# A nanobody against an ArsR family regulator from Bradyrhizobium

Target sequence: METERPLETIRQDIGRHEKRKPLFNQYHRQMLDPLRDRDWVSSSKLPDHPGTTLALLRNGWMERRSTGEGVEYRMTEAGLTELSRPR

Starting nanobody (VHH): QVQLVESGGGSVQAGGSLRLSCAASGNTDSIYEMGWFRQAPGKEREGVAALNWRSGSTYYADSVKGRFTVSLDNAKNTVYLQMNSLKPEDTALYYCAATTVLLAGLTINPEDYDYWGQGTQVTVSA

Co-folded model of the target and the binder:
Amino acid sequence: METERPLETIRQDIGRHEKRKPLFNQYHRQMLDPLRDRDWVSSSKLPDHPGTTLALLRNGWMERRSTGEGVEYRMTEAGLTELSRPR
Amino acid sequence: QVQLVESGGGSVQAGGSLRLSCAASGNTDSIYEMGWFRQAPGKEREGVAALNWRSGSTYYADSVKGRFTVSLDNAKNTVYLQMNSLKPEDTALYYCAATTVLLAGLTINPEDYDYWGQGTQVTVSA
Repeated sequence: METERPLETIRQDIGRHEKRKPLFNQYHRQMLDPLRDRDWVSSSKLPDHPGTTLALLRNGWMERRSTGEGVEYRMTEAGLTELSRPR
Repeated sequence: QVQLVESGGGSVQAGGSLRLSCAASGNTDSIYEMGWFRQAPGKEREGVAALNWRSGSTYYADSVKGRFTVSLDNAKNTVYLQMNSLKPEDTALYYCAATTVLLAGLTINPEDYDYWGQGTQVTVSA
């Protein structure tokens, strides 16, 4: 079962601060492109961009798991939705 | 940034109960999971329980199933660990931890957690 997104159902602005959220951008696309099949992919096969990796994970566009061989990543359904939007 | 502060530790006789609290502050909207961990002298830190911050789903180590319950008070941004039927082997320094990255399911692997409290001691006497 996948984790739910923050504020998943109630998107009314209870907190009044307008926050600056990173928009889905070219760097997110480049990292997610090799993950289109939504298979688990070793971290060694992905570009070494820790800031982009962290952003993808924090925004819920990518998820991480630990294995005996190291760390693997997979694009989430939310990530595929963003990747599928027109540019 | 997330800050975590544990409380509620103490001494109790075997068979007794304690409730630990972990108050989260800072950017708590970014939390995906909270976990409870413990470390006894001479042993490695081990996972006790985890809670999905958003769905409320829980996971327990086999050694505590049926005895410990983790819960969340959303209004206070506080996670609790209710510990019942305590045993001397539960004696440890208990930590709460949080992760702000999306993981594939609930985990009690300490390497998956990026924020940690300073711990609260639980001592269970025979």

The site on this transcriptional regulator spans a helix (L54, L57, R58, N59), a strand (M62 to S66) and the loop residues R16, K19, W40, G60 and T76. The nanobody meets it with Y32 of CDR1 and with CDR3 residues 100 to 104 and D112. Numbering runs sequentially along each chain, not by an antibody scheme.

All structures and binding outcomes here are computer predictions, not measurements. Mutations are always in the nanobody, and each mutant is made from the baseline, the best design so far.

## 1. Y32→S/T100→N

In CDR1, Y32 rests against target R58 and hydrogen-bonds to the backbone of target R58 and G60. In CDR3, T100 also hydrogen-bonds to that arginine. Once Y32→S/T100→N is in the sequence, predicted affinity is much lower. No reliable pose emerges. Serine probably cannot match tyrosine's reach, but either mutation could be responsible.

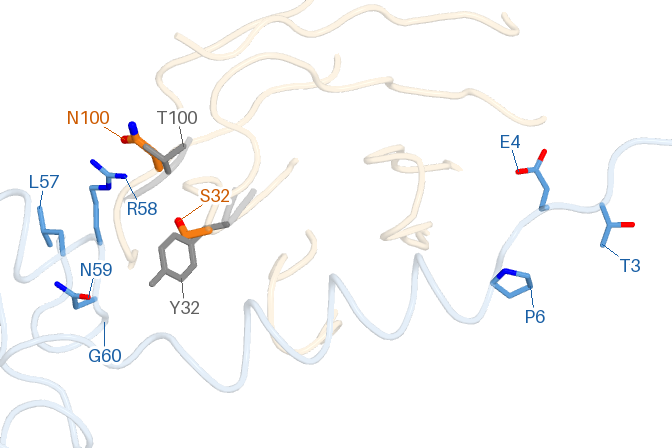
Y32→S/T100→N near target L57, R58 and G60, with old side chains gray, new ones orange and target residues blue. Only one of the repeated predictions is pictured each time, with dashes for its possible hydrogen bonds; only those that persist from model to model count as bonds in the text.

## 2. Y32→R

Here only Y32, the partner of target R58 and G60, changes. Built from the baseline, Y32→R is predicted to be the weaker binder. The pose shifts, and R32 keeps the hydrogen bond to the target's R58 backbone while losing the G60 bond and the packing. Arginine has the reach, but a second positive charge is probably a poor substitute for a ring lying against the target's arginine.

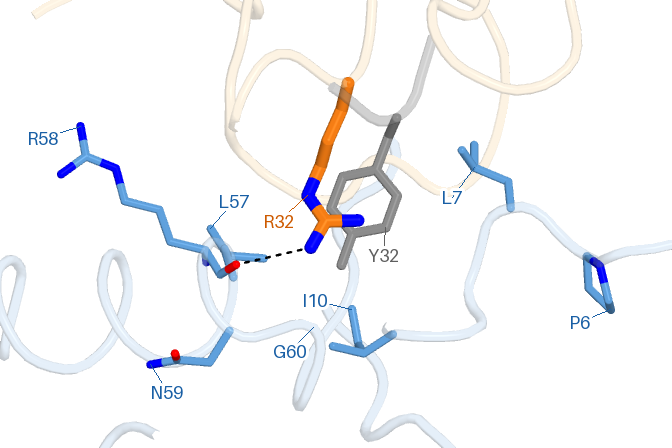
Y32→R near target L57, R58, N59 and G60.

## 3. A104→R/E111→R

A104 in CDR3 sits against target W40 and pairs backbone to backbone with target R64, while E111 has no lasting contact. This mutant is expected to bind far more weakly than the baseline. Its placement is uncertain. Crowding at the tryptophan and added positive charge near an arginine-rich strand are both plausible causes.

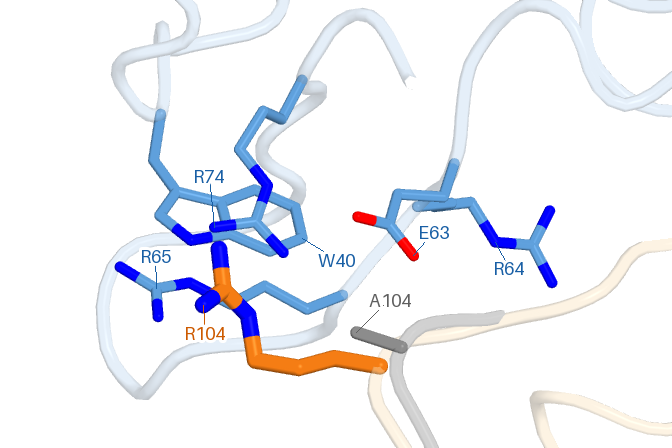
A104→R, laid onto the baseline pose, near target W40, E63 and R64.

## 4. N109→T/D112→Y

N109 in CDR3 makes no steady contact, whereas D112 forms a salt bridge with target R64 and a hydrogen bond with target S66. Engineered into the baseline, the pair sharply loosens predicted binding. No dependable complex is modelled. Tyrosine cannot form the salt bridge, a likely cost, though T109 may contribute.

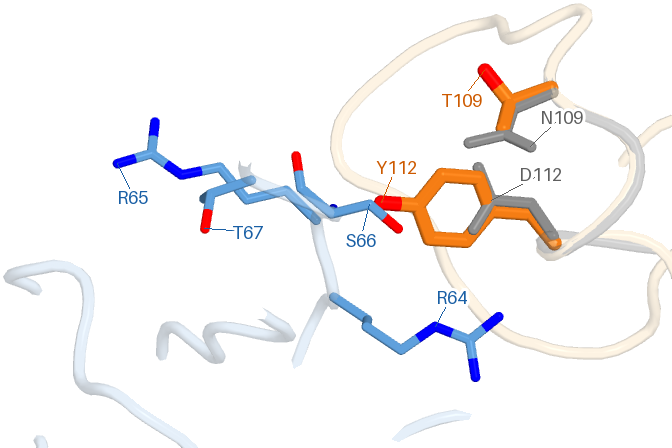
N109→T/D112→Y, laid onto the baseline pose, near target R64, R65 and S66.

## 5. L103→D

L103 in CDR3 lies against target R64. With L103→D in place, computed affinity falls steeply, and the binding geometry is unresolved. An acid might seem a natural partner for arginine, but arginine also has a hydrocarbon stem. Leucine probably supplies a nonpolar surface that the short, charged aspartate cannot.

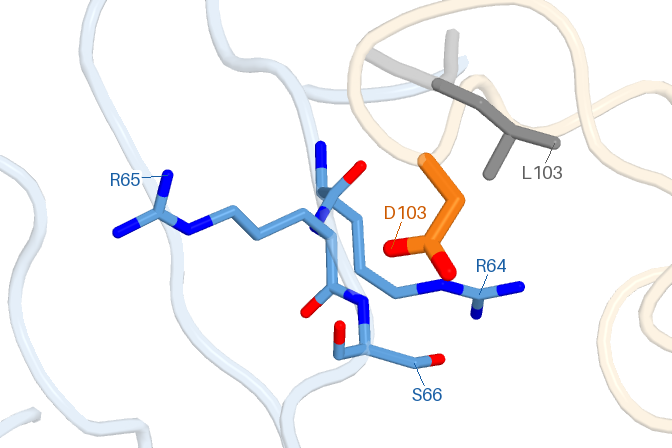
L103→D, laid onto the baseline pose, near target R64, R65 and S66.

## 6. Y32→I/S55→A

Y32 engages target R58 and G60, and S55 in CDR2 has no persistent contact. The resulting mutant is by far the weaker binder in the prediction, with no well-defined pose. Isoleucine offers neither a ring nor a hydroxyl, which could explain the loss, although the effect of A55 is not separated.

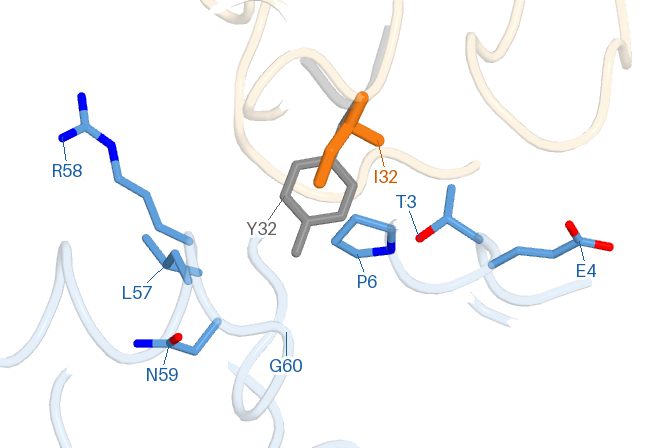
Y32→I, laid onto the baseline pose, near target L57, R58 and G60.

## 7. T100→M/L102→Y

T100 hydrogen-bonds to target R58. L102, in the middle of the CDR3 contact segment, makes backbone-to-backbone hydrogen bonds with target L57 and R64 and nestles against target G60 and E63. This mutant is modelled as a much weaker binder than the baseline. It cannot be placed with confidence. Methionine lacks threonine's hydroxyl and tyrosine may overfill leucine's space; either might be enough.

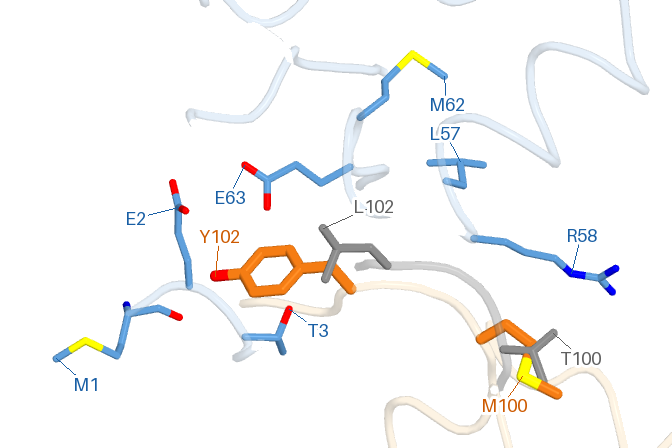
T100→M/L102→Y, laid onto the baseline pose, near target L57, R58 and E63.

## 8. L102→N

L102, seated against target G60 and E63, now changes alone. Introducing L102→N greatly loosens predicted binding and leaves no trustworthy pose. Asparagine is close to leucine in shape and could in principle make the same backbone bonds. The inference is that those bonds need a nonpolar side chain fitted beside them.

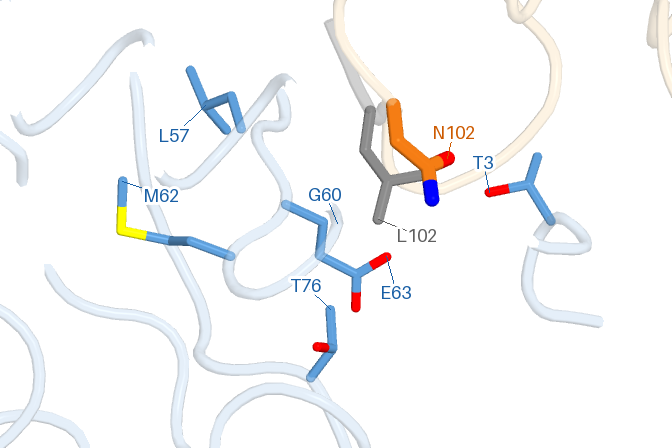
L102→N, laid onto the baseline pose, near target L57, G60, M62 and E63.

## 9. T100→G

This mutation removes the side chain of T100, the hydrogen-bond partner of target R58. Once glycine is there, expected affinity is far lower, and the model settles on no clear arrangement. The threonine evidently matters in itself, perhaps through its hydroxyl, perhaps by restraining a loop that glycine makes more flexible.

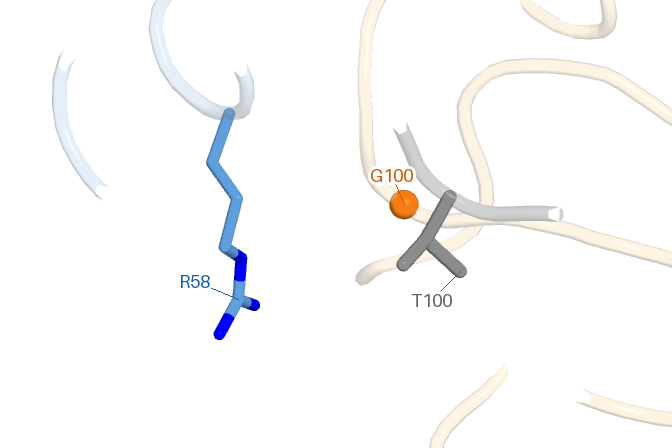
T100→G beside target R58.

## 10. L102→T

Threonine replaces the leucine that bridges target L57 and R64 through its backbone. Against the baseline, L102→T is predicted to be much the weaker binder. Its contacts cannot be assigned reliably. Threonine is shorter, partly polar and branched next to the backbone, so it probably fills the space by target G60 and E63 poorly.

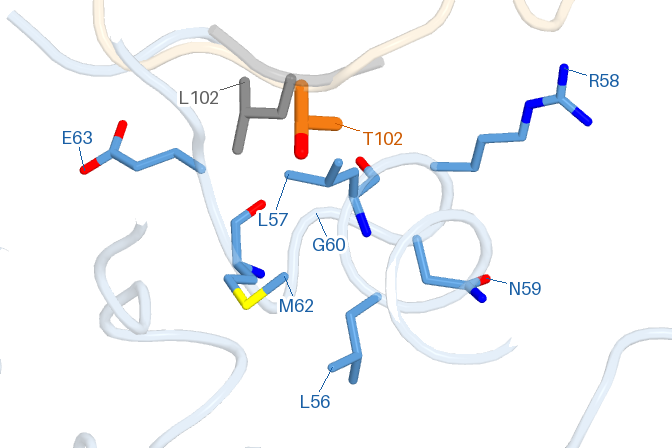
L102→T, laid onto the baseline pose, near target L57, G60 and E63.

## 11. N109→L/E111→S

Neither N109 nor E111, both in CDR3, holds a steady contact with the target. This mutant is predicted to be a stronger binder, and it becomes the baseline. The pose shifts, with L109 grazing target S66 and S111 just reaching target R64. Contacts so light hardly explain the gain. The loop may sit more favorably, but neither mutation can be credited alone.

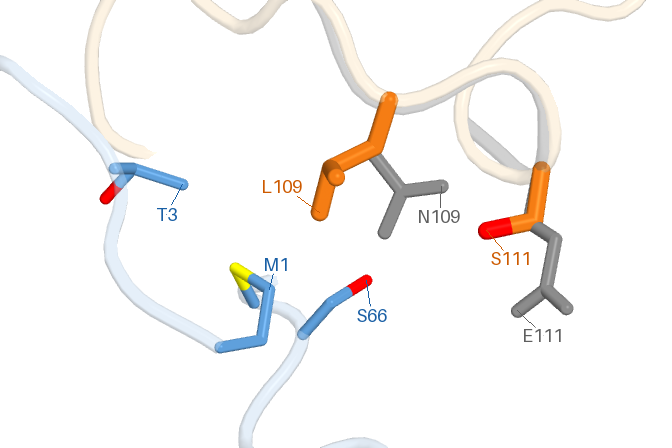
N109→L/E111→S near target M1, T3 and S66, with the old binder laid onto the new pose.

## 12. R54→K/L103→D

The nanobody's R54, in CDR2, has no regular partner, and L103 leans on target R64. Added to the new baseline, these mutations severely loosen computed binding. No credible pose is found. L103→D was already damaging alone, so it is the likelier cause, and the conservative change to lysine offers no rescue.

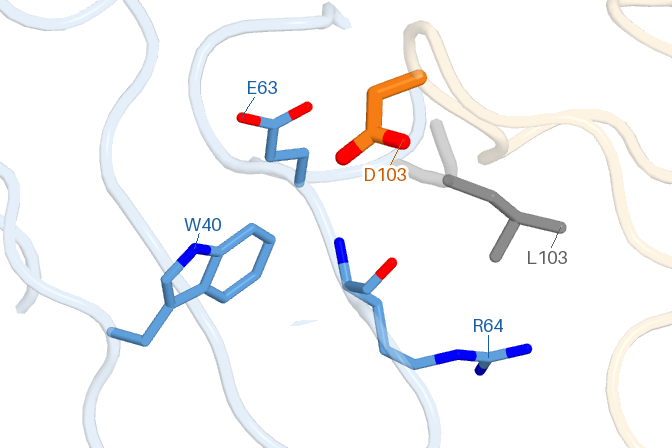
L103→D, laid onto the baseline pose, near target W40, E63 and R64.

## 13. Y59→L/D112→E

Y59 in CDR2 has no stable contact. D112 keeps its salt bridge to target R64 and its hydrogen bond to target S66, and in this baseline it also makes a backbone hydrogen bond with that arginine. With both mutations in, predicted affinity is essentially unchanged, and the baseline stays. In a shifted pose, L59 remains uninvolved, while E112 loses the backbone bond but retains the other links. The carboxylate seems to matter more than the length of its tether.

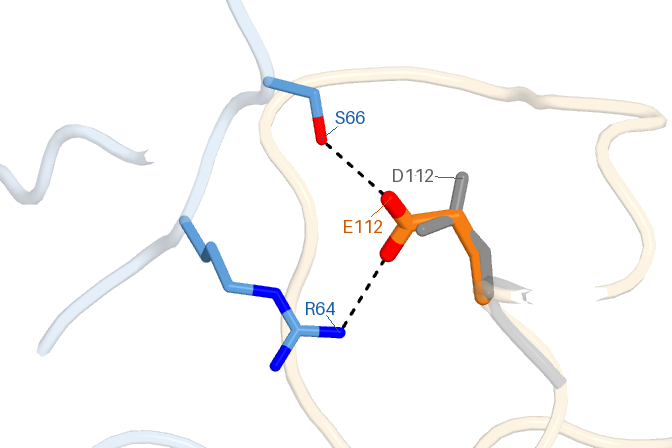
D112→E near target R64 and S66, with the old binder laid onto the new pose.

## 14. Y32→M/L109→I

Y32 holds target R58 and G60, while L109 only brushes target S66. Built from the baseline, this mutant is expected to be the weaker binder by a wide margin. Its pose is indeterminate. Methionine is long but lacks tyrosine's ring and hydroxyl, making it a plausible cause, though I109 could also disturb CDR3.

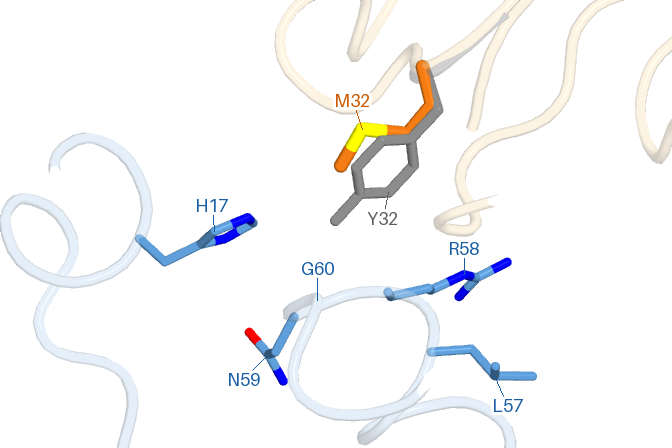
Y32→M, laid onto the baseline pose, near target L57, R58 and G60.

## 15. T107→S

T107 lies in CDR3 and makes no sustained contact with the target. The T107→S mutant is computed to be a stronger binder, and it is carried forward as the baseline. The pose shifts, yet S107 finds no steady partner either, so contacts do not explain the result. Removing a methyl group may let the loop settle differently.

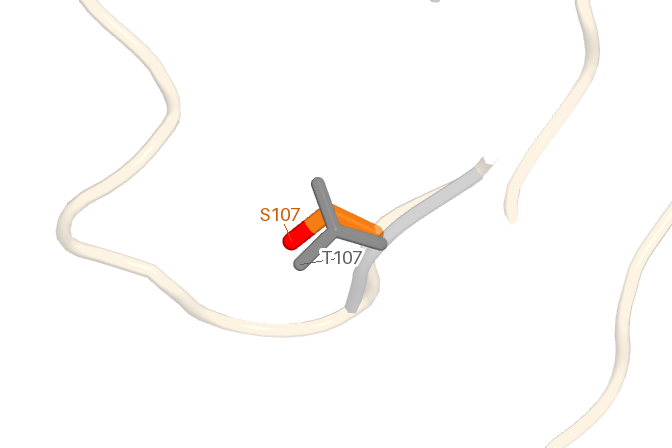
T107→S, with the old binder laid onto the new pose and no target residue close enough to draw.

## 16. Y32→S/L109→H

These mutations replace the tyrosine at target R58 and G60 and the leucine that skims target S66. Engineered into the baseline, they loosen predicted binding drastically, and no convincing pose remains. The result fits the earlier losses whenever Y32 is replaced, although histidine's share is unknown.

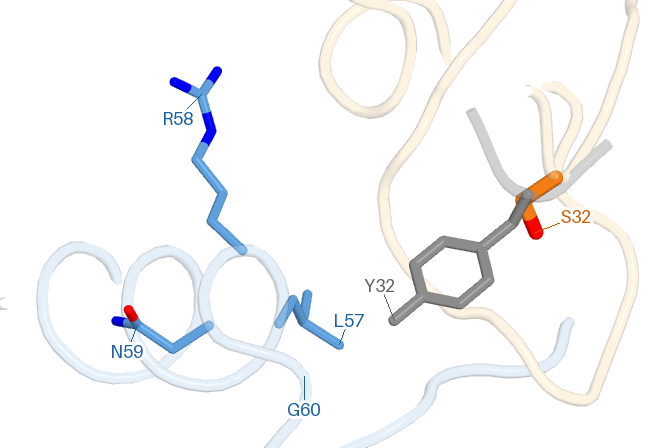
Y32→S near target L57, R58, N59 and G60.

## 17. S30→G/L102→I

S30 in CDR1 has no consistent contact, while L102 fits against target G60 and E63. Once both mutations are present, modelled affinity is far lower, and the complex is poorly defined. Isoleucine matches leucine in size and nonpolar character but branches earlier, so exact shape may matter here. Glycine could also be loosening CDR1.

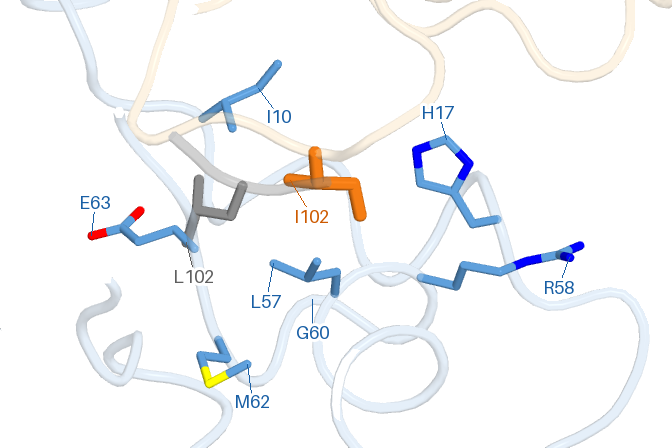
L102→I near target L57, G60, M62 and E63.

## 18. S57→K/L103→W

The nanobody's S57, in CDR2, has no fixed partner, and L103 rests on target R64. This mutant is predicted to bind much more weakly than the baseline, and no firm pose results. Tryptophan may be too bulky for leucine's place, or the added lysine may be unwelcome near a basic surface.

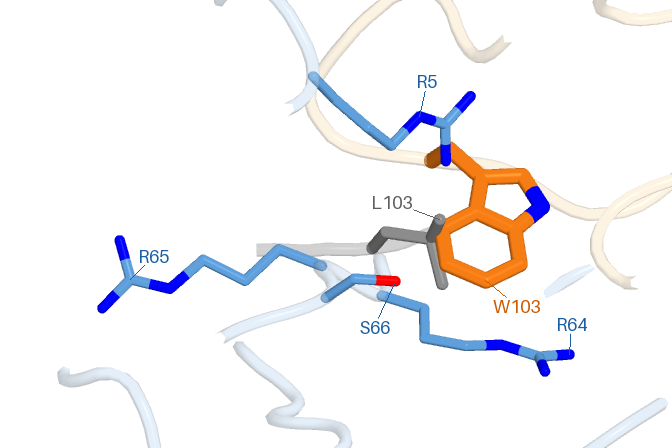
L103→W near target R64, R65 and S66.

## The final design

The best design overall comes from mutant 15 and carries T107→S/N109→L/E111→S. It is predicted to bind far better than the starting nanobody, with moderate confidence in the modelled interface.

Final sequence: QVQLVESGGGSVQAGGSLRLSCAASGNTDSIYEMGWFRQAPGKEREGVAALNWRSGSTYYADSVKGRFTVSLDNAKNTVYLQMNSLKPEDTALYYCAATTVLLAGLSILPSDYDYWGQGTQVTVSA

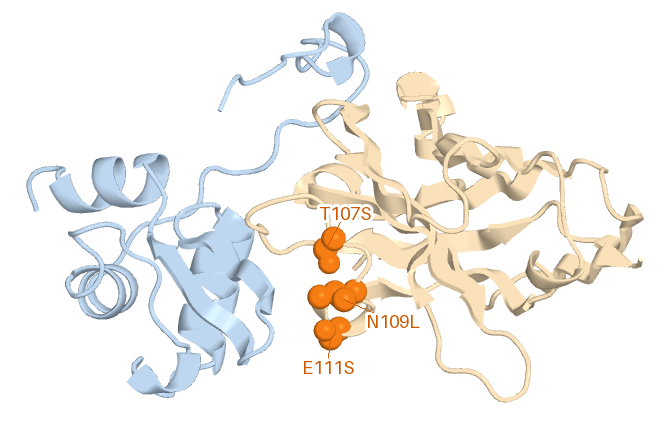
The whole final complex, with the target pale blue, the nanobody pale orange and the side chains that differ from the start as orange spheres.

## What the target wants

The predictions favor a binder that engages two target arginines and pairs with the backbone between and around them. At target R58, they favor the ring and hydroxyl of binder Y32, together with the small hydrogen-bonding T100. At target R64, they favor nonpolar cover from binder L103 and an acid at binder position 112 that also reaches target S66. Aspartate serves there, and glutamate appears tolerated.

Binder L102 joins the two regions, bonding through its backbone to target L57 and R64, and no tested substitute matches leucine. Binder V101 against target L57 and A104 against target W40 complete the interface, although the first is never varied and the second changes only in a pair.

The changes to avoid are loss of the tyrosine, glycine at binder position 100, polar residues at 102 and an acid at 103. Extra bulk at 102 to 104 and loss of the charge at 112 are also suspect, on evidence from paired mutations. The predicted gains come from leaving these contacts intact and adjusting the neighboring part of CDR3, where S107, and L109 with S111, are favored despite making little or no contact.